Student: The target is the ATP synthase epsilon chain from Alphaproteobacteria.

Target sequence: MSERLTFDMVSPEKHLFSAEVDVVTVPGSEGDFGVLANHSPMMSVLRPGIVLVEDGGTTMRYFVQGGFADVTPDGLTILAEQALAVDGDDKDALQDAVTEARSRVEAETDEQKKAEAESILRVLEEIQ

Starting minibinder: HMTKKELIKEGKKLFKEVQALMAILEAVEAADPTKSNKELAALLRRIIRAKIQRLAPIVYELEQ

Modelled complex:
């Protein structure tokens, strides 16, 4: 019998999500990885992307940026500057994020920062 | 004691500190795995986790 993962997701101004779930897939800097109960302890910076939460055959998707993950024996904590529910009440905020990312692509002169903004825009457009 | 404005400021400060420490931790973990680098990485993880643990109550209070 598999244990459930204790999962918390917070931003500097609010607590975004807290539940026991089956698995969370996070956008690690070297690729997506899945966290289940009893995952080895680790800390990772997250690239902008989708946090996928699976529980009981149901999935929930959150767009995150400016985040990192802390995996301990007690569970997974994600801290993020921005986290938006893809499948919920954050539709207007997601559209604002698209507009902001597009503006950054047009205005940004540093190639690394421009590439980062383009990556964010691609992620946001794929979930529309 | 703390106002909502002060709580937001403290939460953002802790978040920025964690971000900076995570960047340092990544650099230390990418370096040669000397005893000094391993000890520094372990110290950084303890500091980062303590700040995360302090951040959670602040965010909870802001939601009330």
């Amino acid at each position: 019998m598999s244990e459930r993962l204790t999962f918390d997701m917070v931003s500097p101004e609010k607590h975004l999500f807290s539940a026991e779930v089956d698995v969370v897939t996070v956008p690690g800097s070297e690729g997506d990885f899945g966290v289940l109960a009893n995952h080895s302890p680790m800390m990772s910076v997250l690239r902008p992307g989708i946090v996928l939460v699976e529980d009981g055959g149901t999935t929930m998707r959150y767009f995150v940026q400016g985040g990192f993950a802390d995996v301990t024996p007690d569970g997974l904590t994600i801290l993020a500057e921005q986290a938006l529910a893809v499948d919920g009440d954050d539709k207007d905020a997601l559209q604002d994020a698209v507009t902001e990312a597009r503006s950054r692509v047009e205005a940004e002169t540093d190639e690394q920062k421009k590439a980062e903004a383009e990556s964010i825009l691609r992620v946001l457009e794929e979930i529309q | 004691h703390m106002t909502k404005k002060e709580l937001i400021k403290e939460g953002k400060k802790l978040f920025k500190e964690v971000q900076a420490l995570m960047a340092i931790l990544e650099a230390v973990e990418a370096a040669d795995p000397t005893k000094s680098n391993k000890e520094l990485a372990a110290l950084l993880r303890r500091i980062i986790r303590a700040k995360i643990q302090r951040l959670a109550p602040i965010v909870y209070e802001l939601e009330q």

Tutor: Every structure and outcome here is a computed prediction, with nothing measured in a lab.

Student: Would L to V at binder position 55 help or hurt the interaction with the target?

Tutor: It is predicted to help greatly, and becomes the baseline. On the binder's second helix, both side chains rest against target L79. With valine, binder V18 also reaches L79 and binder V59 meets target E13, although binder Q19 loses its hydrogen bond to target E81 and binder I52 leaves target D70. The shorter side chain may let the helices settle more comfortably.

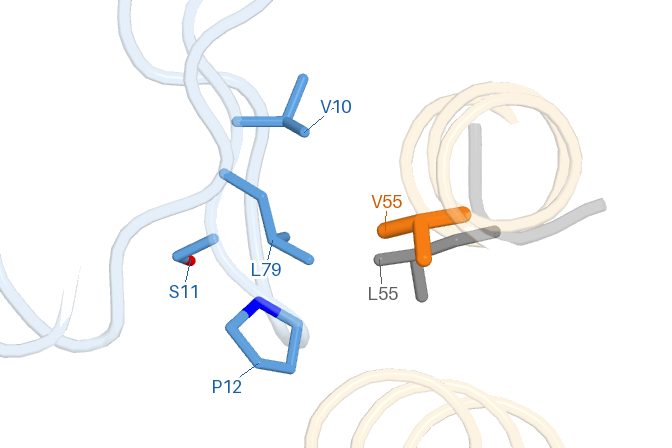
L to V at position 55, with the old side chain gray, the new one orange, and target V10, S11, P12 and L79 blue. Here and below, any dashes link polar atoms that lie close in one sampled model; some don't hold up in repeat predictions, and the text doesn't count them.

Student: Does Q to Y at position 19 improve complementarity at the interface?

Tutor: No, predicted binding worsens sharply, so glutamine stays. This first-helix residue lies against target F68. Tyrosine keeps that contact and hydrogen bonds to the backbone of target G66 and G67, but the contacts just gained by binder V18 and V59 disappear. Accommodating the ring may disturb the fit elsewhere.

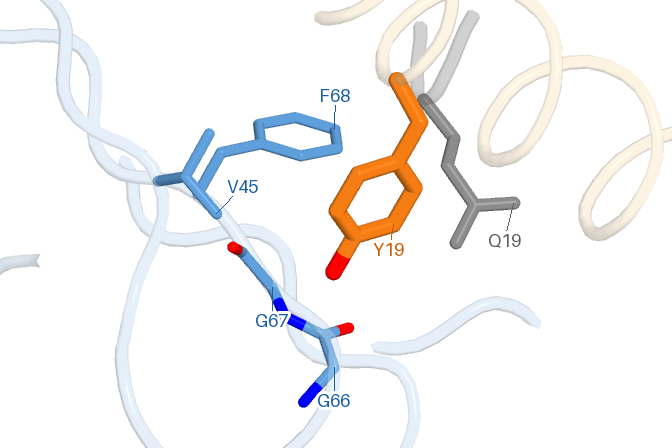
Q to Y at position 19, with target V45, G66, G67 and F68.

Student: Could I to L at position 8 give the binder a tighter hold?

Tutor: Yes, the modelled hold is tighter, and L8 joins the baseline. Either side chain touches target E13 from the first helix. Binder V55 picks up target V10, while binder V59 lets go of E13. Different branching may adjust the packing, but the contacts offer no clear explanation.

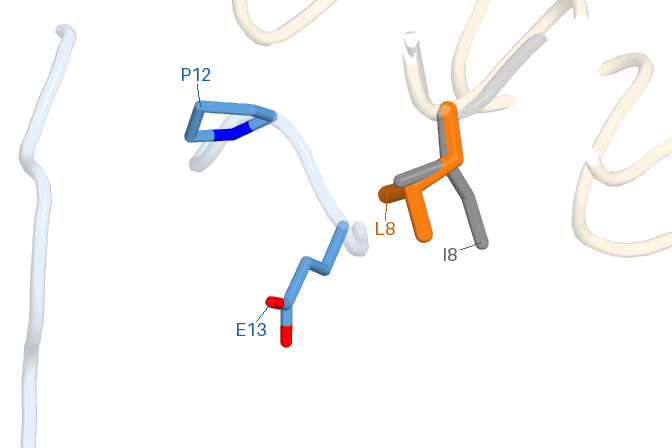
I to L at position 8, with target P12 and E13.

Student: With A to Q at position 56, is the binder stronger or weaker than the baseline?

Tutor: Weaker, by prediction, so alanine remains. On the second helix, it only grazes target H15, and glutamine merely brushes target D8, V10, H15 and T77. Among other shifts, binder V55 loses target V10 and binder V18 loses target L79. The longer polar side chain seems to unsettle nonpolar packing without finding a firm partner.

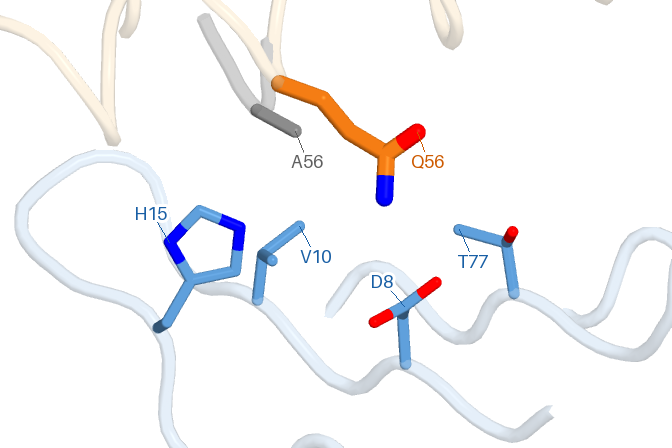
A to Q at position 56, with target D8, V10, H15 and T77.

Student: Would V to F at position 55 help or hurt?

Tutor: It is expected to hurt, and valine is kept. Phenylalanine retains target V10 and L79 and extends to target S11 and P12, yet binder V18 comes away from L79. As with leucine, the site may have too little room for the extra bulk.

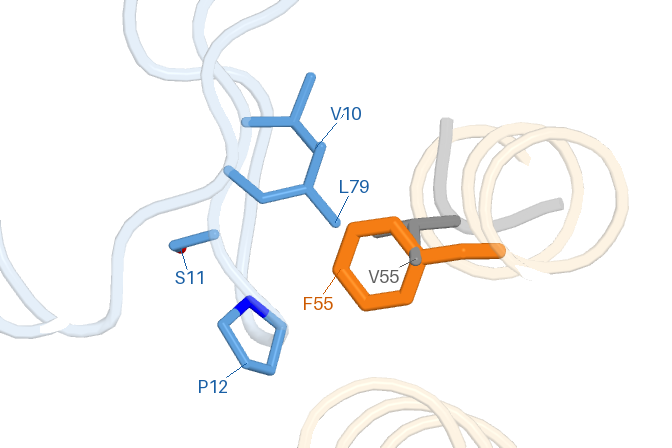
V to F at position 55, with target V10, S11, P12 and L79.

Student: Does I to R at position 52 make the surfaces fit better?

Tutor: No, computed binding is far worse, and the baseline stands. Isoleucine, on the second helix, sits against target T77. The variant cannot be placed reliably on the target, so its contacts are unknown. A long, charged side chain is plausibly hard to bury where a compact nonpolar one fits.

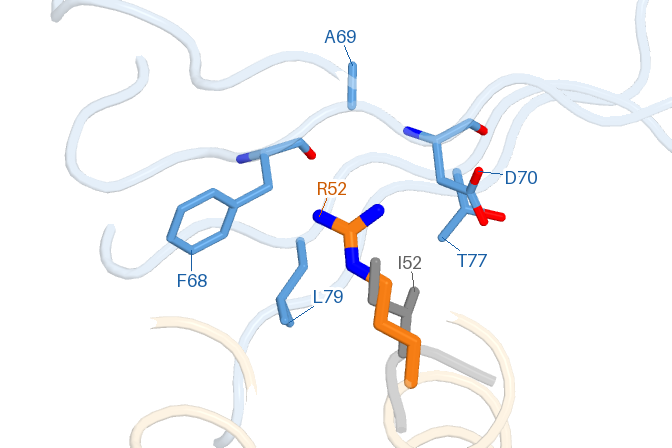
I to R at position 52, overlaid on the baseline's pose, with target F68, A69, D70, T77 and L79.

Student: Could Q to L at position 19 tighten the hold?

Tutor: No, the predicted hold is much looser, so glutamine stays. Leucine trades target F68 for target G66 and E81. Nearby, binder F15 loses F68 and E81, and binder V18 loses target L79. Taken with tyrosine, this suggests that flexible, polar glutamine suits the neighbouring packing better than more hydrophobic residues do.

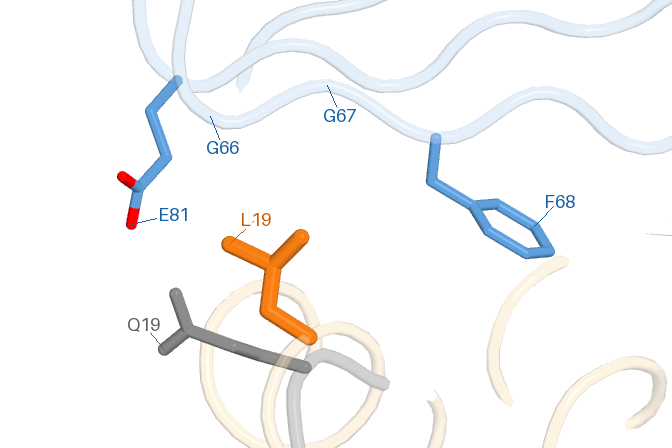
Q to L at position 19, with target G66, G67, F68 and E81.

Student: Does V to I at position 55 make a stronger binder or a weaker one?

Tutor: A weaker one in the predictions, so valine remains. Isoleucine keeps target L79 but loses target V10, and binder V18 again parts from L79. Leucine, phenylalanine and isoleucine are all larger than valine and all fare worse, which points to a size limit.

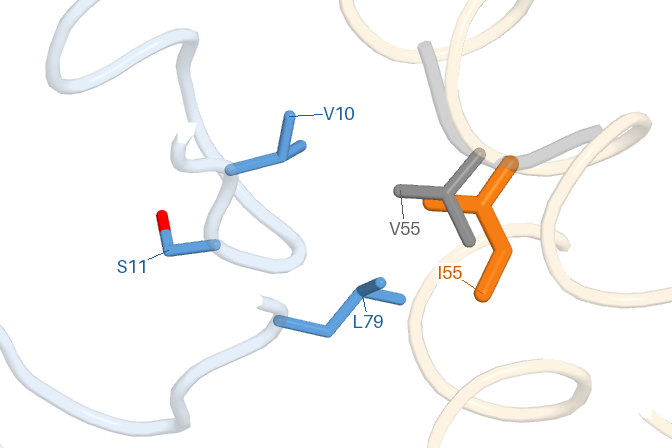
V to I at position 55, with target V10, S11 and L79.

Student: Would V to M at position 59 help or hurt the interaction?

Tutor: It is predicted to hurt badly, and is dropped. Late in the second helix, valine nestles against target P12, K14 and H15. Methionine adds target V10 and E13, but binder V55 loses V10 and binder L62 loses E13. The longer side chain appears to take over surface that its neighbours already cover.

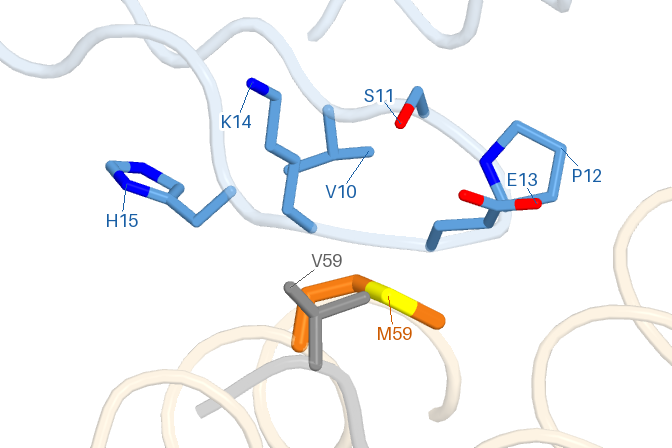
V to M at position 59, with target V10, S11, P12, E13, K14 and H15.

Student: Does E to N at position 63 improve complementarity?

Tutor: No, modelled binding becomes much worse, so glutamate stays. At the end of the second helix, it leans on target K14 and hydrogen bonds with target H15, including its backbone. Asparagine only skims that stretch. Being shorter and uncharged, it probably lacks the reach and acceptor strength to keep those bonds.

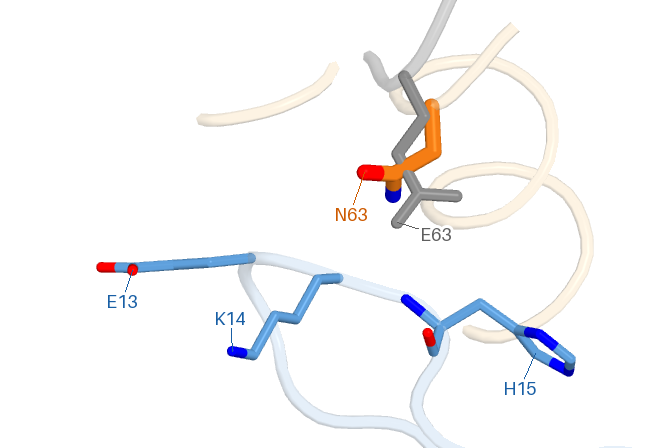
E to N at position 63, with target E13, K14 and H15.

Student: Could L to V at position 25 give a tighter hold?

Tutor: No, a looser hold is expected, and leucine is retained. From the first helix it lightly touches target M43, whereas valine makes no lasting contact, and binder M22 loses target S44. Leucine's extra length may support the packing around it.

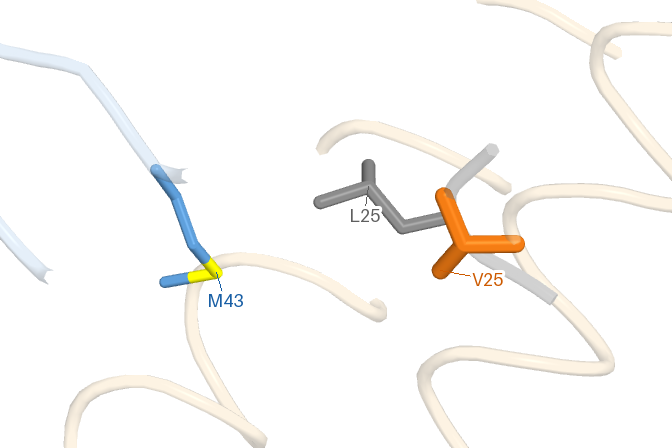
L to V at position 25, with target M43.

Student: Which better describes F to Y at position 15, stronger than the baseline or weaker?

Tutor: Stronger, as predicted, and this replacement is carried forward. The first-helix phenylalanine lies against target P12, F68, L79, A80 and E81. Tyrosine keeps these except A80, and adds target G67, hydrogen bonding to its backbone. Binder K12 also gains P12, and binder I52 gains L79. The hydroxyl likely adds a polar anchor while the ring goes on covering the hydrophobic patch.

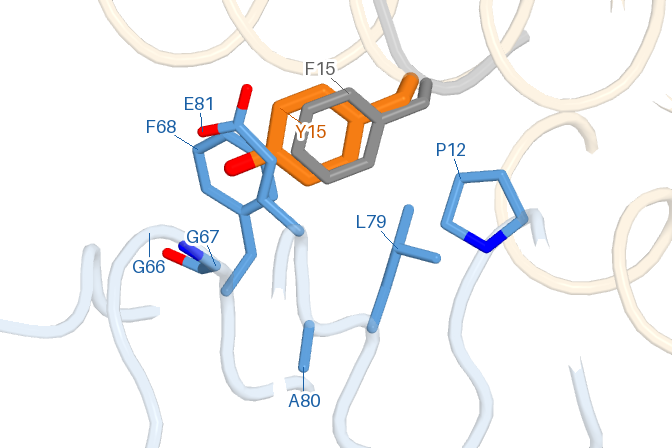
F to Y at position 15, with target P12, G66, G67, F68, L79, A80 and E81.

Student: Would R to G at position 45 help or hurt?

Tutor: Neither, really. Predicted binding is similar, so the baseline keeps arginine. Its second-helix contact with target M43 fades with glycine, while binder Y60 gains packing and a hydrogen bond with target H15. Those changes may offset each other, or the arginine may contribute little.

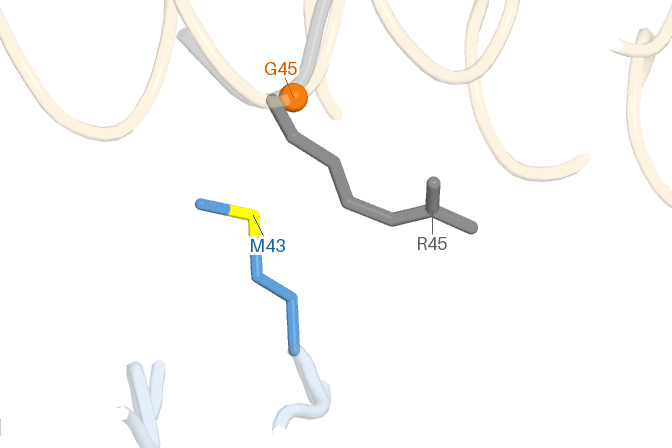
R to G at position 45, with target M43.

Student: Does L to F at position 25 improve the fit?

Tutor: No, computed binding is essentially unchanged, and leucine stays. Both residues only graze target M43. Given the valine result, this position seems to need some bulk, with no reward for exceeding leucine.

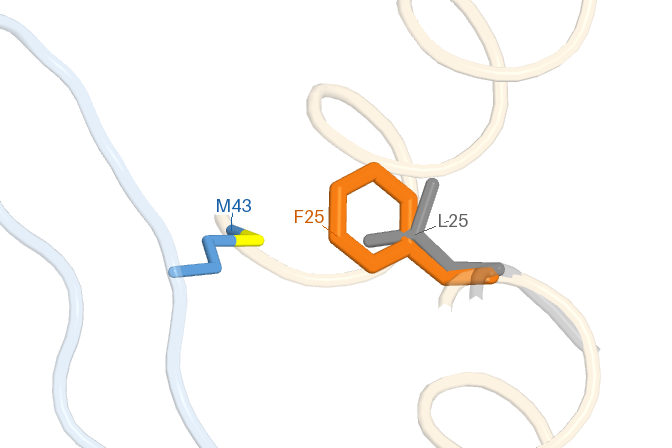
L to F at position 25, with target M43.

Student: Could Y to N at position 15 strengthen the hold?

Tutor: No, the modelled hold is far looser, so tyrosine remains. Asparagine still touches target P12 and L79 and hydrogen bonds to target E81, but gives up target F68 and the bond to target G67. Binder Q19 loses F68 too. A small polar group apparently cannot stand in for the ring.

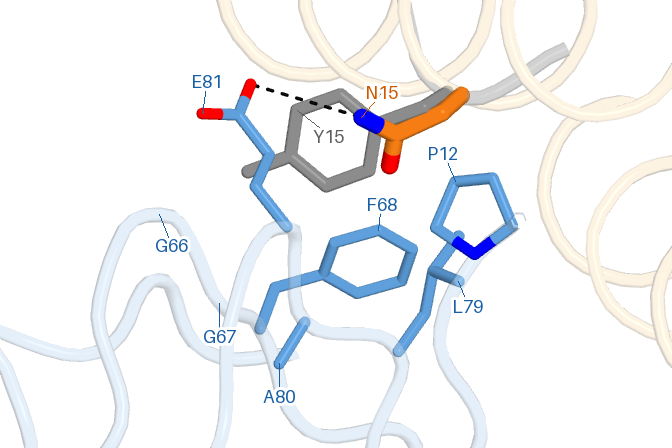
Y to N at position 15, with target P12, G66, G67, F68, L79, A80 and E81.

Student: Is the variant with Y to H at position 15 stronger or weaker than the baseline?

Tutor: Neither. It is predicted to bind about equally, and tyrosine stays. Histidine keeps target F68, L79 and E81, loses target P12, and bonds to the backbone of target G66 in place of G67. Binder K12 loses its salt bridge to target E13. This round suggests that histidine shares what matters in tyrosine: a ring that can also hydrogen bond to the target's backbone.

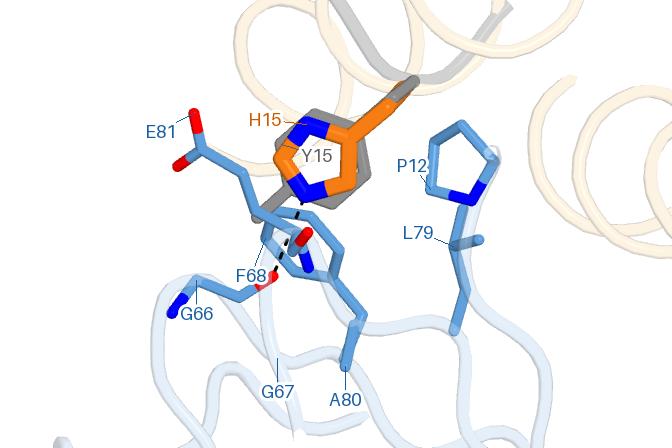
Y to H at position 15, with target P12, G66, G67, F68, L79, A80 and E81.

Student: Would E to S at position 26 help or hurt?

Tutor: Neither, according to the prediction, so the baseline is unchanged. This first-helix glutamate only brushes target S29 and V45, and serine has no consistent contact. There is probably little to lose at this edge of the interface.

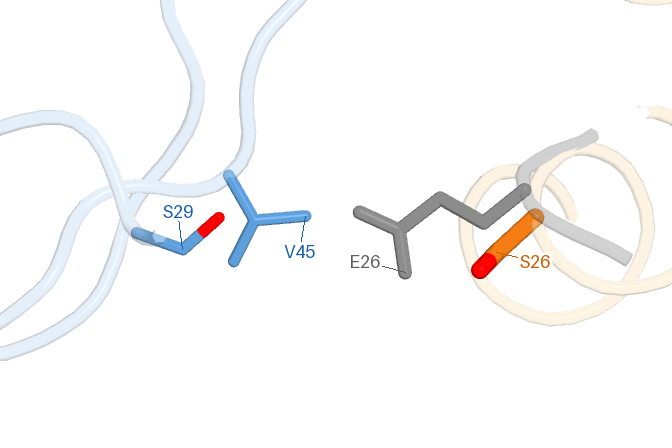
E to S at position 26, with target S29 and V45.

Student: Which design ranks best overall?

Tutor: The one combining L to V at position 55, I to L at position 8 and F to Y at position 15. It is predicted to bind far better than the start, with a confidently modelled interface.

Its sequence: HMTKKELLKEGKKLYKEVQALMAILEAVEAADPTKSNKELAALLRRIIRAKIQRVAPIVYELEQ

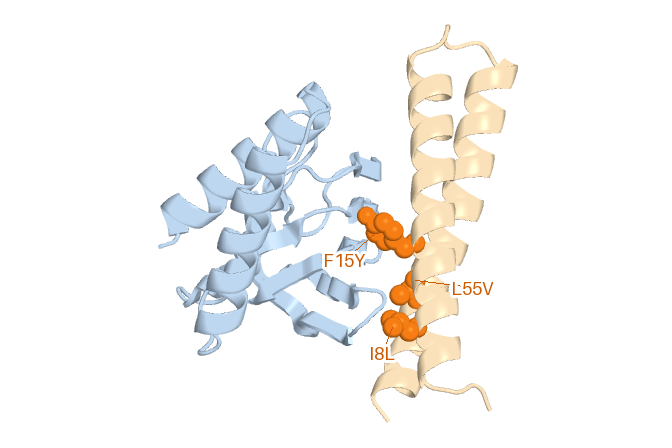
The whole final complex, with the target pale blue, the binder pale orange, and side chains that differ from the start as orange spheres.

Student: What does this target want from a binder?

Tutor: The predictions favor closely fitted nonpolar packing over target V10, P12, F68 and L79, together with hydrogen bonds to the target's backbone. On the binder, that means a hydrogen-bonding ring at 15, either tyrosine or histidine, compact valines at 55 and 59, isoleucine at 52, and glutamate at 63 to reach target H15. They also favor leucine at 8, glutamine at 19, alanine at 56, and leucine or phenylalanine at 25.

Binder M22 covers target M43 through V45, binder V18 meets target F68 and L79, and binder K12 and R49 form salt bridges with target E13 and D70, respectively, though no round tests these positions. Binder positions 26 and 45 tolerate the smaller residues tried.

The predictions argue against extra bulk at 55, 56 or 59, arginine at 52, leucine or tyrosine at 19, shortening 25 or 63, and removing the ring at 15. A side chain that touches more of the target can still weaken predicted binding, so judge each replacement by what its neighbours lose as well.